Designing a nanobody against a HEPN domain protein

The binder covers a helical surface of a HEPN domain protein from the Patescibacteria group, where leucines and aromatic side chains lie among lysines and acidic residues.

Target sequence: MTEKETRGAVKYWEITAKRDYDTMLGLFKIKRYPESLFFGHIVLEKTLKGLVVQETGEQAPFTHDLIRLAKLTKISLNKNELDLLKTISAFNIRARYPEQKLKLYKICTEKYTKDKLEKITKLYKSLCQNQKQ

Starting nanobody: QVQLQESGGGLVQPGGSLRLSCAASGFTFSSVDMRWYRQAPGEEREFVAFIVALLGVTNYADSVKGRFTISRDNGKNTLYLQMNSLKPEDTAVYFCVAELPDGTYSWGQGTQVTVSS

The predicted pose of the binder on its target:
């Protein structure tokens, strides 16, 4: 991609991640805990895709694999951050059968969800510090 | 019109403390995530801390963790930075920053902090 196309693609991922971050917080406020965590997955996915485009100058891969995307950014993540990405991967309800979704709904209490959202938010904003202006 | 005005900077000895304030207007302060940045002479702006409006989550640069505390008072539309155990390397202009809903940052004018014997 050209430099202009690269900046446009990065901006797309950044803007849409910010919108989904606001949606994530809104869903928590109305007690839609599994849905809030699903948007937490989307926020991290889009943020990582923007950083992949920034690093490679190429379109982000068509994937939901947060670990693969993180590796392509070449940003160093610590053990806790990598463990968080593995946990958040479970919140991608787009690929889950009804019984798996029901199990997720049972564990997503307010306390559990808030704890995960705090960690997602810290990682999201930390990754945003790697975005070139 | 968004306005951010920092205050509370000054000259302090190593090991001392300062509390910075940032008065905010022109936006719904209670719903906006806020940050502190700093800039030493000849250096680029450096992240110091953030505080999330809804969740109250805070985070800090490693260089200030344990010494600085970010907080907010939504009733006074004011952001704070409590700086303890100050070191000469903390000498910088400190900026209040608002993360606006459109994803852009709005910056204050800055307040000078000087840590010197």
């Amino acid at each position: 991609m050209t430099e202009k196309e690269t900046r446009g693609a990065v901006k797309y991922w950044e803007i849409t991640a910010k919108r989904d971050y606001d949606t994530m917080l809104g869903l928590f406020k109305i007690k839609r805990y599994p849905e809030s965590l699903f948007f937490g997955h989307i926020v991290l996915e889009k943020t990582l895709k923007g950083l992949v485009v920034q690093e490679t100058g190429e379109q982000a891969p068509f994937t939901h694999d947060l670990i693969r995307l993180a590796k392509l950014t070449k940003i160093s993540l610590n053990k806790n951050e990598l463990d968080l990405l593995k946990t958040i991967s479970a919140f991608n309800i787009r690929a889950r059968y009804p019984e798996q979704k029901l199990k997720l709904y049972k564990i997503c209490t307010e306390k559990y969800t808030k704890d995960k959202l705090e960690k997602i938010t810290k990682l999201y904003k930390s990754l945003c510090q790697n975005q070139k202006q | 019109q968004v306005q951010l005005q920092e205050s509370g900077g000054g000259l302090v000895q190593p090991g001392g403390s300062l509390r910075l304030s940032c008065a905010a207007s022109g936006f719904t302060f209670s719903s906006v995530d806020m940050r502190w940045y700093r800039q030493a002479p000849g250096e680029e702006r450096e992240f110091v801390a953030f505080i999330v409006a809804l969740l109250g989550v805070t985070n800090y640069a490693d260089s200030v963790k344990g010494r600085f505390t970010i907080s907010r008072d939504n009733g006074k539309n004011t952001l704070y930075l409590q700086m303890n155990s100050l070191k000469p390397e903390d000498t910088a202009v400190y900026f209040c920053v608002a993360e606006l809903p459109d994803g852009t940052y709005s910056w204050g004018q800055g307040t000078q902090v000087t840590v010197s014997s």

Residues are numbered sequentially along each chain, without an antibody scheme. All structures and binding outcomes here are computed predictions, not measurements. Every change is to the binder, and each mutant is built on the best design so far.

At the start, the binder's CDR2 loop (F50, V52, L54, L55 and V57) lies across target L25, F28, L117, E118, K122 and K125. Binder D33 in CDR1 and E99 in CDR3 form salt bridges with target K125, and framework F47 rests against target Q129.

1. Problem: Compare the F50W, L55Q mutant with the starting design: which is predicted to bind more tightly? Solution: The starting design, by far. In its CDR2, F50 lies against target K122 and K125, while L55 nestles among target L25, F28, L117 and E118. The mutant cannot be placed reliably, so its contacts are unknown. A polar glutamine may suit that largely hydrophobic patch poorly, but this pair cannot separate the effects of the two changes.

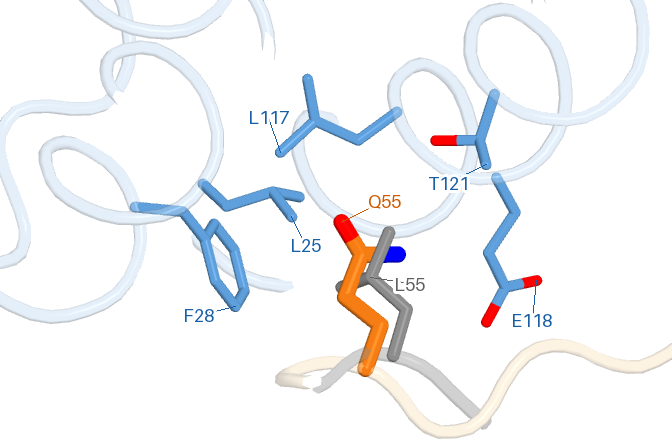
L55Q beside target L25, F28, L117, E118 and T121, with the old side chain gray, the new one orange and target residues blue. Each close-up shows one of several predicted models, with close polar atoms joined by dashes; the text counts only contacts that most of the models share.

2. Problem: Before G103L goes on an order sheet, is it expected to hurt binding? Solution: Yes, predicted binding suffers. G103 in CDR3 only grazes target K18, whereas leucine lies against target E14, I15 and K18. Elsewhere, however, binder D33 loses its hydrogen bond to target Y21. The added bulk may shift the binder, gaining new contacts at the expense of a more useful one.

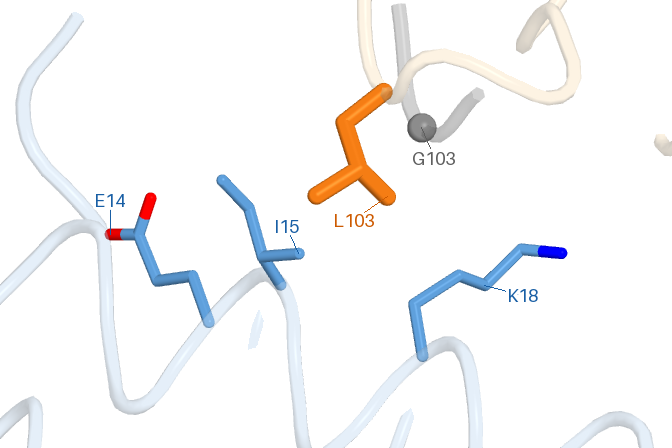
G103L with target E14, I15 and K18.

3. Problem: Is the prediction for D33L better, worse or a tie? Solution: Much worse. D33 in CDR1 hydrogen-bonds to target Y21 and sits against target K125 in a salt bridge. Leucine is similar in size, but its side chain can make neither polar interaction. That loss probably explains why the mutant has no dependable modelled placement.

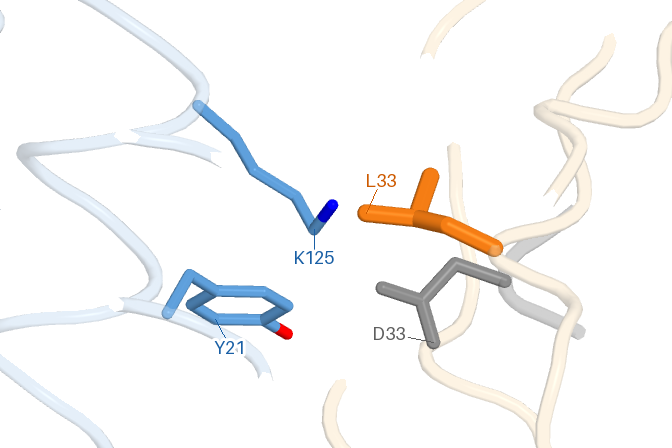
D33L laid onto the earlier design's pose, with target Y21 and K125.

4. Problem: True or false: L55G with E99D alters predicted binding very little. Solution: False; it deteriorates sharply. Glycine removes the CDR2 side chain that fits against target L25, F28 and L117, and aspartate shortens the CDR3 acid that reaches target K125. Either could contribute, and the modelled complex is too uncertain to show what replaces those contacts.

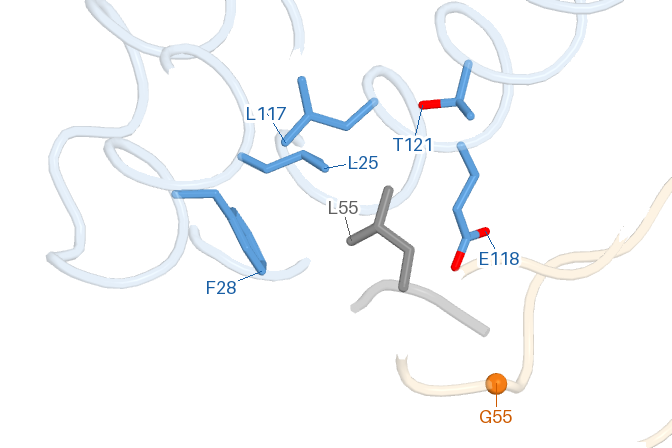
L55G laid onto the earlier design's pose, with target L25, F28, L117, E118 and T121.

5. Problem: Is the S31T, F50W mutant predicted to bind more tightly than the best design so far? Solution: Yes, and both changes are carried forward. Position 31 in CDR1 makes no consistent target contact as either residue. W50 in CDR2 lies against target K122 and K125 as phenylalanine did, and its broader ring may cover the lysines' hydrocarbon stems better, though its effect is not isolated. The gain comes even though binder D33 and V52 lose their packing against target K125, and binder F47 against target Q129. In hindsight, L55Q looks the likelier culprit in the first mutant.

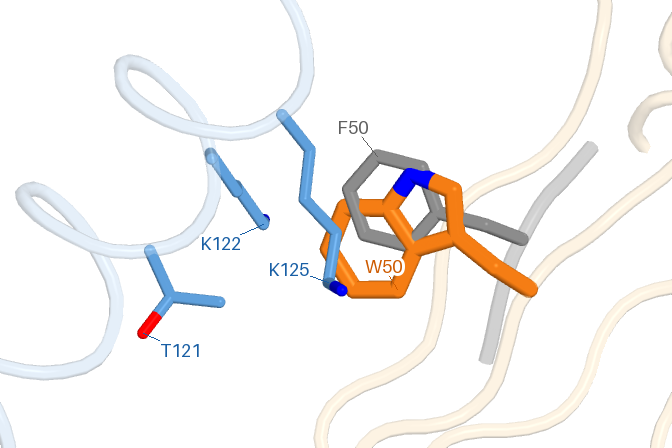
F50W with target T121, K122 and K125.

6. Problem: What is the expected affinity change for W50F with E99D? Solution: A decrease. The restored phenylalanine in CDR2 still meets target K122 and K125, and D99 in CDR3 keeps the salt bridge to K125. Binder F47 even regains target Q129, and binder V52 picks up target T121. These contacts do not explain the loss, which could come from the smaller ring, the shorter acid or both.

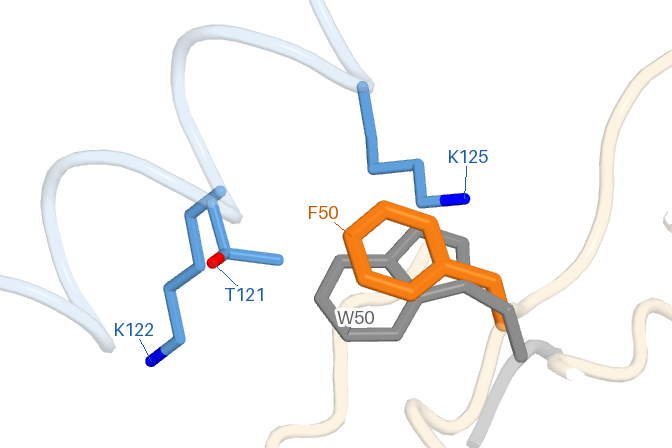
W50F with target T121, K122 and K125.

7. Problem: Which is predicted to bind more tightly, the V52Y, G103Y mutant or the best design so far? Solution: The best design so far, by a wide margin. V52 in CDR2 lightly brushes target Y21, L25, T121 and K125, and G103 in CDR3 just reaches target K18. With tyrosines at both positions, no trustworthy arrangement emerges. One or both sites may lack room for a large ring, since light contact need not mean empty space.

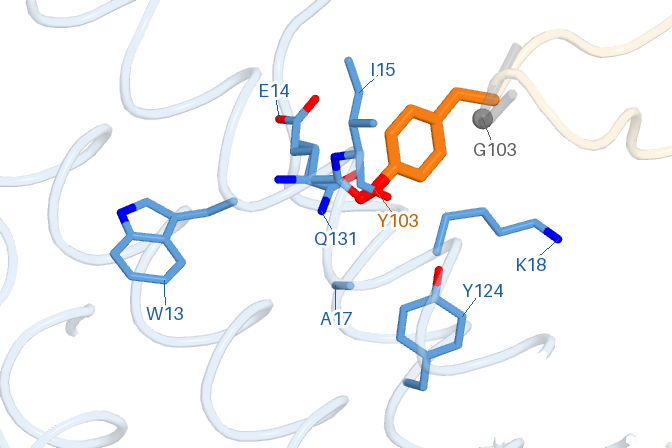
G103Y with target W13, E14, I15, A17, K18, Y124 and Q131.

8. Problem: Before ordering R35A, should you expect it to hurt binding? Solution: Yes, predicted binding weakens. R35 in CDR1 holds a positive charge near target K125, and alanine removes that apparent repulsion while making no lasting target contact. The contacts therefore leave the result unexplained. Arginine might help position the binder's own acidic side chains, but that is conjecture.

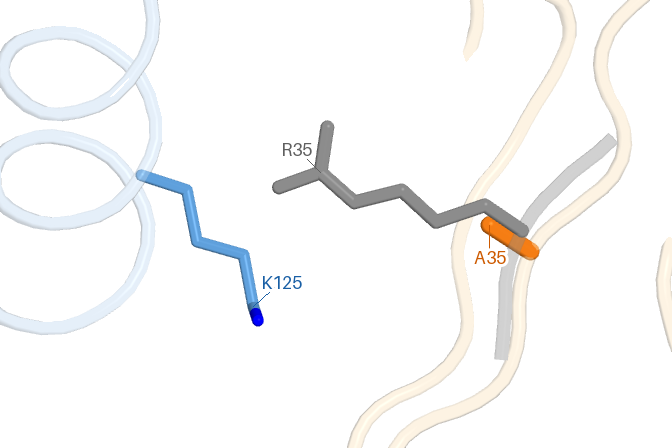
R35A with target K125.

9. Problem: How would you tag the prediction for E99D alone: better, worse or tie? Solution: Worse. Both acids at this CDR3 position form a salt bridge with target K125, but aspartate is one methylene shorter and may reach it with poorer geometry. This change could be enough to explain mutant 6, so that result does not establish the value of binder W50.

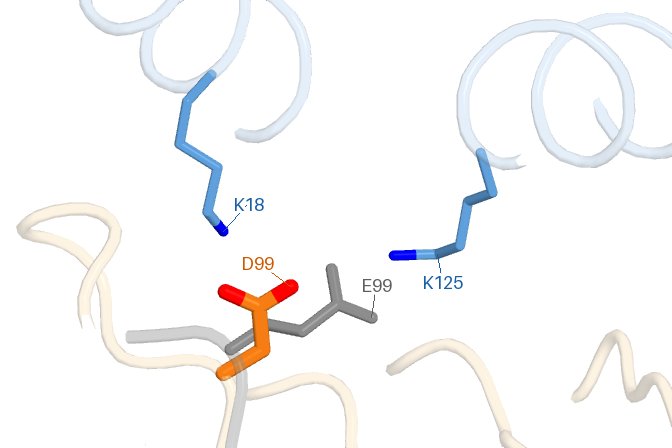
E99D with target K18 and K125.

10. Problem: True or false: P101R makes very little difference to predicted binding. Solution: True, and proline stays. P101 in CDR3 skims target K18 and D22, while arginine forms a salt bridge with D22. The cost of stripping water from the charges and fixing a flexible side chain may cancel the attraction.

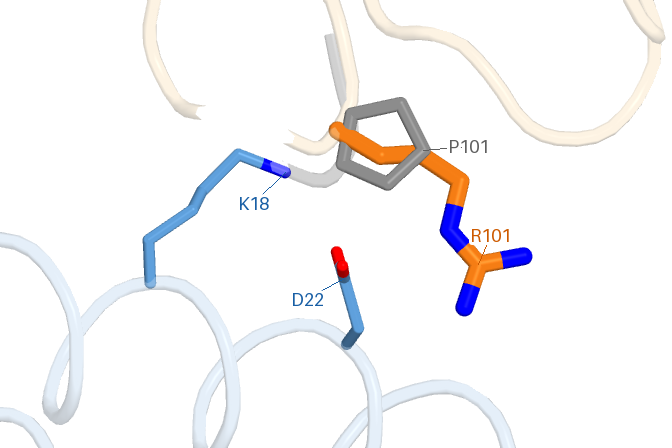
P101R with target K18 and D22.

11. Problem: Is V57T expected to bind the target more tightly than the best design so far? Solution: Yes, and the change is kept. V57 in CDR2 rests against target E118, and threonine preserves that contact while adding a hydrogen bond to the same residue. Exchanging a methyl for a hydroxyl probably helps by giving the glutamate a polar partner of almost the same shape.

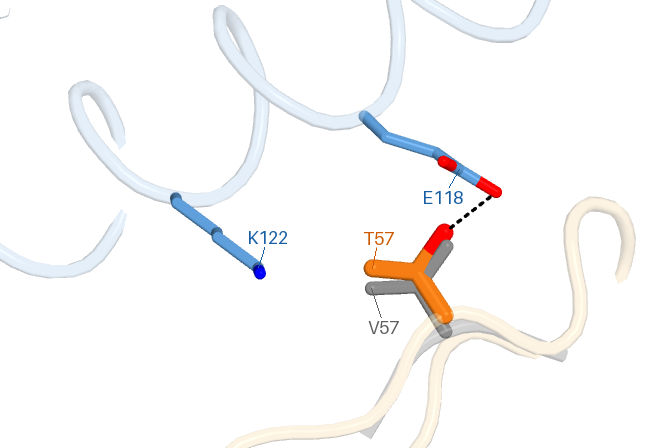
V57T with target E118 and K122.

12. Problem: What happens to expected affinity with L55T and E99W? Solution: A large decrease. L55 in CDR2 contacts target L25, F28, L117 and E118, with a backbone hydrogen bond to K114; threonine retains only F28. In CDR3, W99 spreads over target K18, Y21, Y124 and K125 but gives up the salt bridge to K125. Binder D33 also loses its packing against target Y21, and binder T57 its hydrogen bond to target E118. The new aromatic contacts apparently cannot repay these losses, although neither change can be blamed alone.

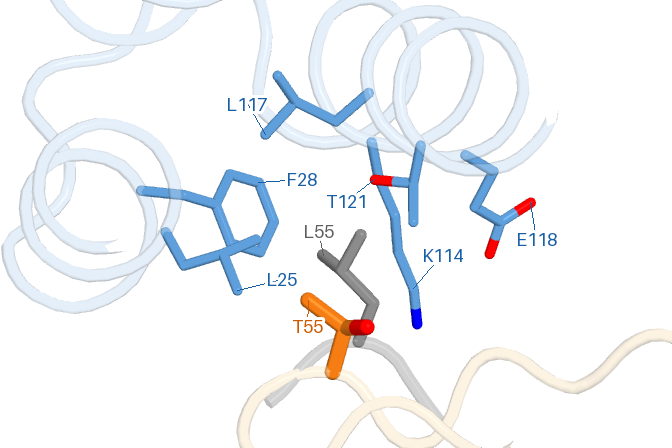
L55T with target L25, F28, K114, L117, E118 and T121.

13. Problem: Compare P101I with the best design so far: which has the tighter predicted binding? Solution: The best design so far. Isoleucine, like proline, makes only glancing contact with target K18 and D22, so the contacts offer no explanation. Perhaps proline helps shape CDR3, and arginine offsets its removal with a salt bridge that isoleucine cannot make.

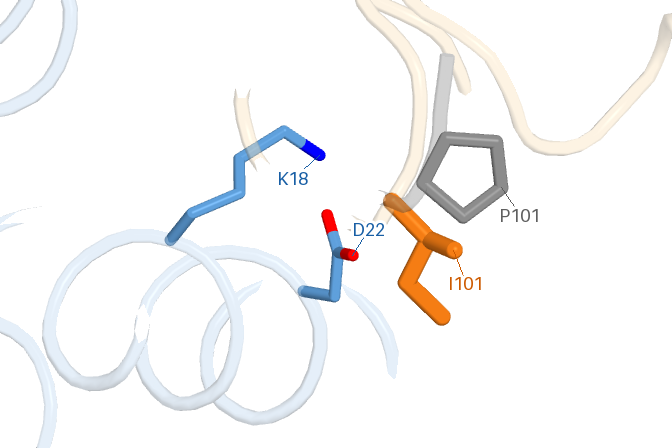
P101I with target K18 and D22.

14. Problem: If L55I goes on the order sheet, is binding expected to suffer? Solution: No, the prediction is essentially neutral, and leucine stays. Isoleucine at this CDR2 position loses contact with target E118 but keeps target L25, F28 and L117, along with the backbone hydrogen bond to K114. The patch seems to accept either branching pattern in a hydrophobic side chain of this size.

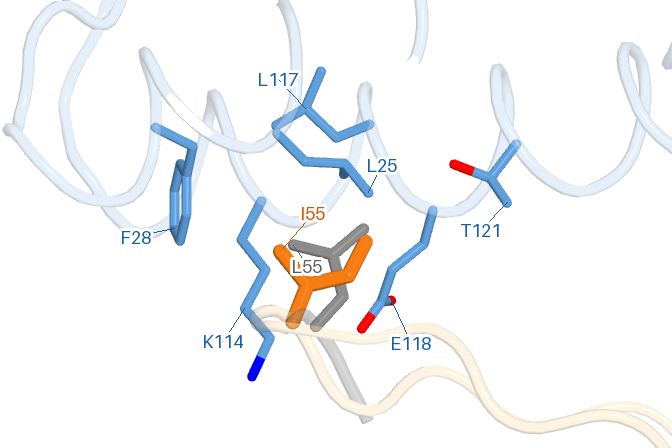
L55I with target L25, F28, K114, L117, E118 and T121.

15. Problem: Which tag fits the prediction for L55Y with E99Y: better, worse or tie? Solution: Worse, by a long way. Tyrosine may be too large for the place L55 of CDR2 occupies among target L25, F28 and L117, and in CDR3 it cannot replace the charge that E99 offers target K125. The mutant has no reliable docking position, and the two effects cannot be separated.

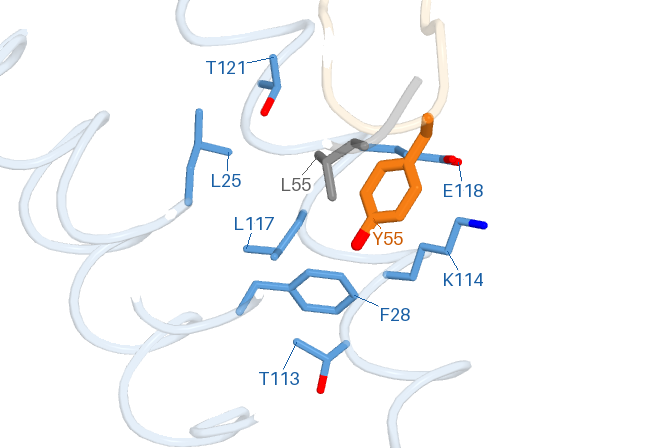
L55Y with target L25, F28, T113, K114, L117, E118 and T121.

16. Problem: True or false: L54I leaves predicted binding nearly unchanged. Solution: False; it improves, and the change is kept. Both leucine and isoleucine at this CDR2 position lie against target L25 and K29, so the contacts alone do not explain the gain. Branching nearer the backbone may refine the fit or steady the loop.

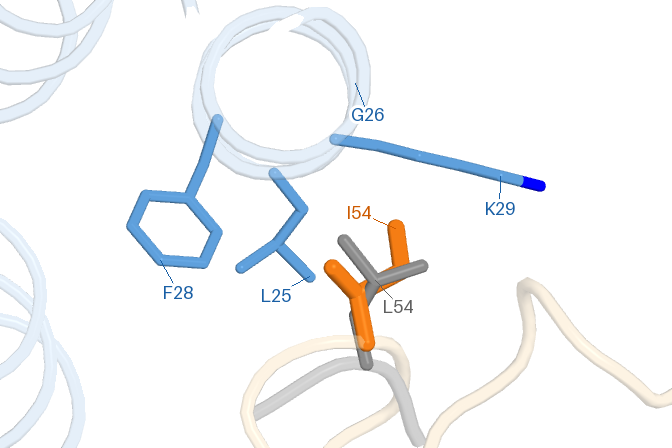
L54I with target L25, G26, F28 and K29.

The best design overall carries S31T, F50W, L54I and V57T. It has a confidently modelled interface and is predicted to bind far better than the starting nanobody.

Final sequence: QVQLQESGGGLVQPGGSLRLSCAASGFTFSTVDMRWYRQAPGEEREFVAWIVAILGTTNYADSVKGRFTISRDNGKNTLYLQMNSLKPEDTAVYFCVAELPDGTYSWGQGTQVTVSS

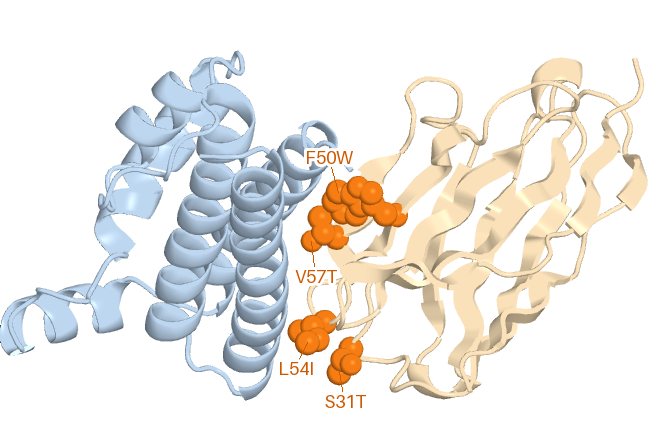
The final complex, with the target pale blue, the binder pale orange and the side chains changed by S31T, F50W, L54I and V57T as orange spheres.

The predictions favor a binder that brings medium-sized hydrophobic side chains to the target's patch around L25, F28 and L117: isoleucine at binder position 54 and leucine or isoleucine at 55, with valine retained at 52. Threonine at 57 supplies a hydrogen bond to target E118. Tryptophan at 50 covers target K122 and K125, although its benefit appears only together with S31T.

Around target K125, the predictions favor acids: aspartate at binder position 33, which also hydrogen-bonds to target Y21, and glutamate in preference to aspartate at 99. Binder R35 is worth keeping despite its like charge. Changes to avoid are leucine at 33 or 103, alanine at 35 and isoleucine at 101. Glycine, polar or aromatic residues at 55, and aromatic residues at 52, 99 or 103, also look unfavorable, though that evidence comes entirely from paired changes.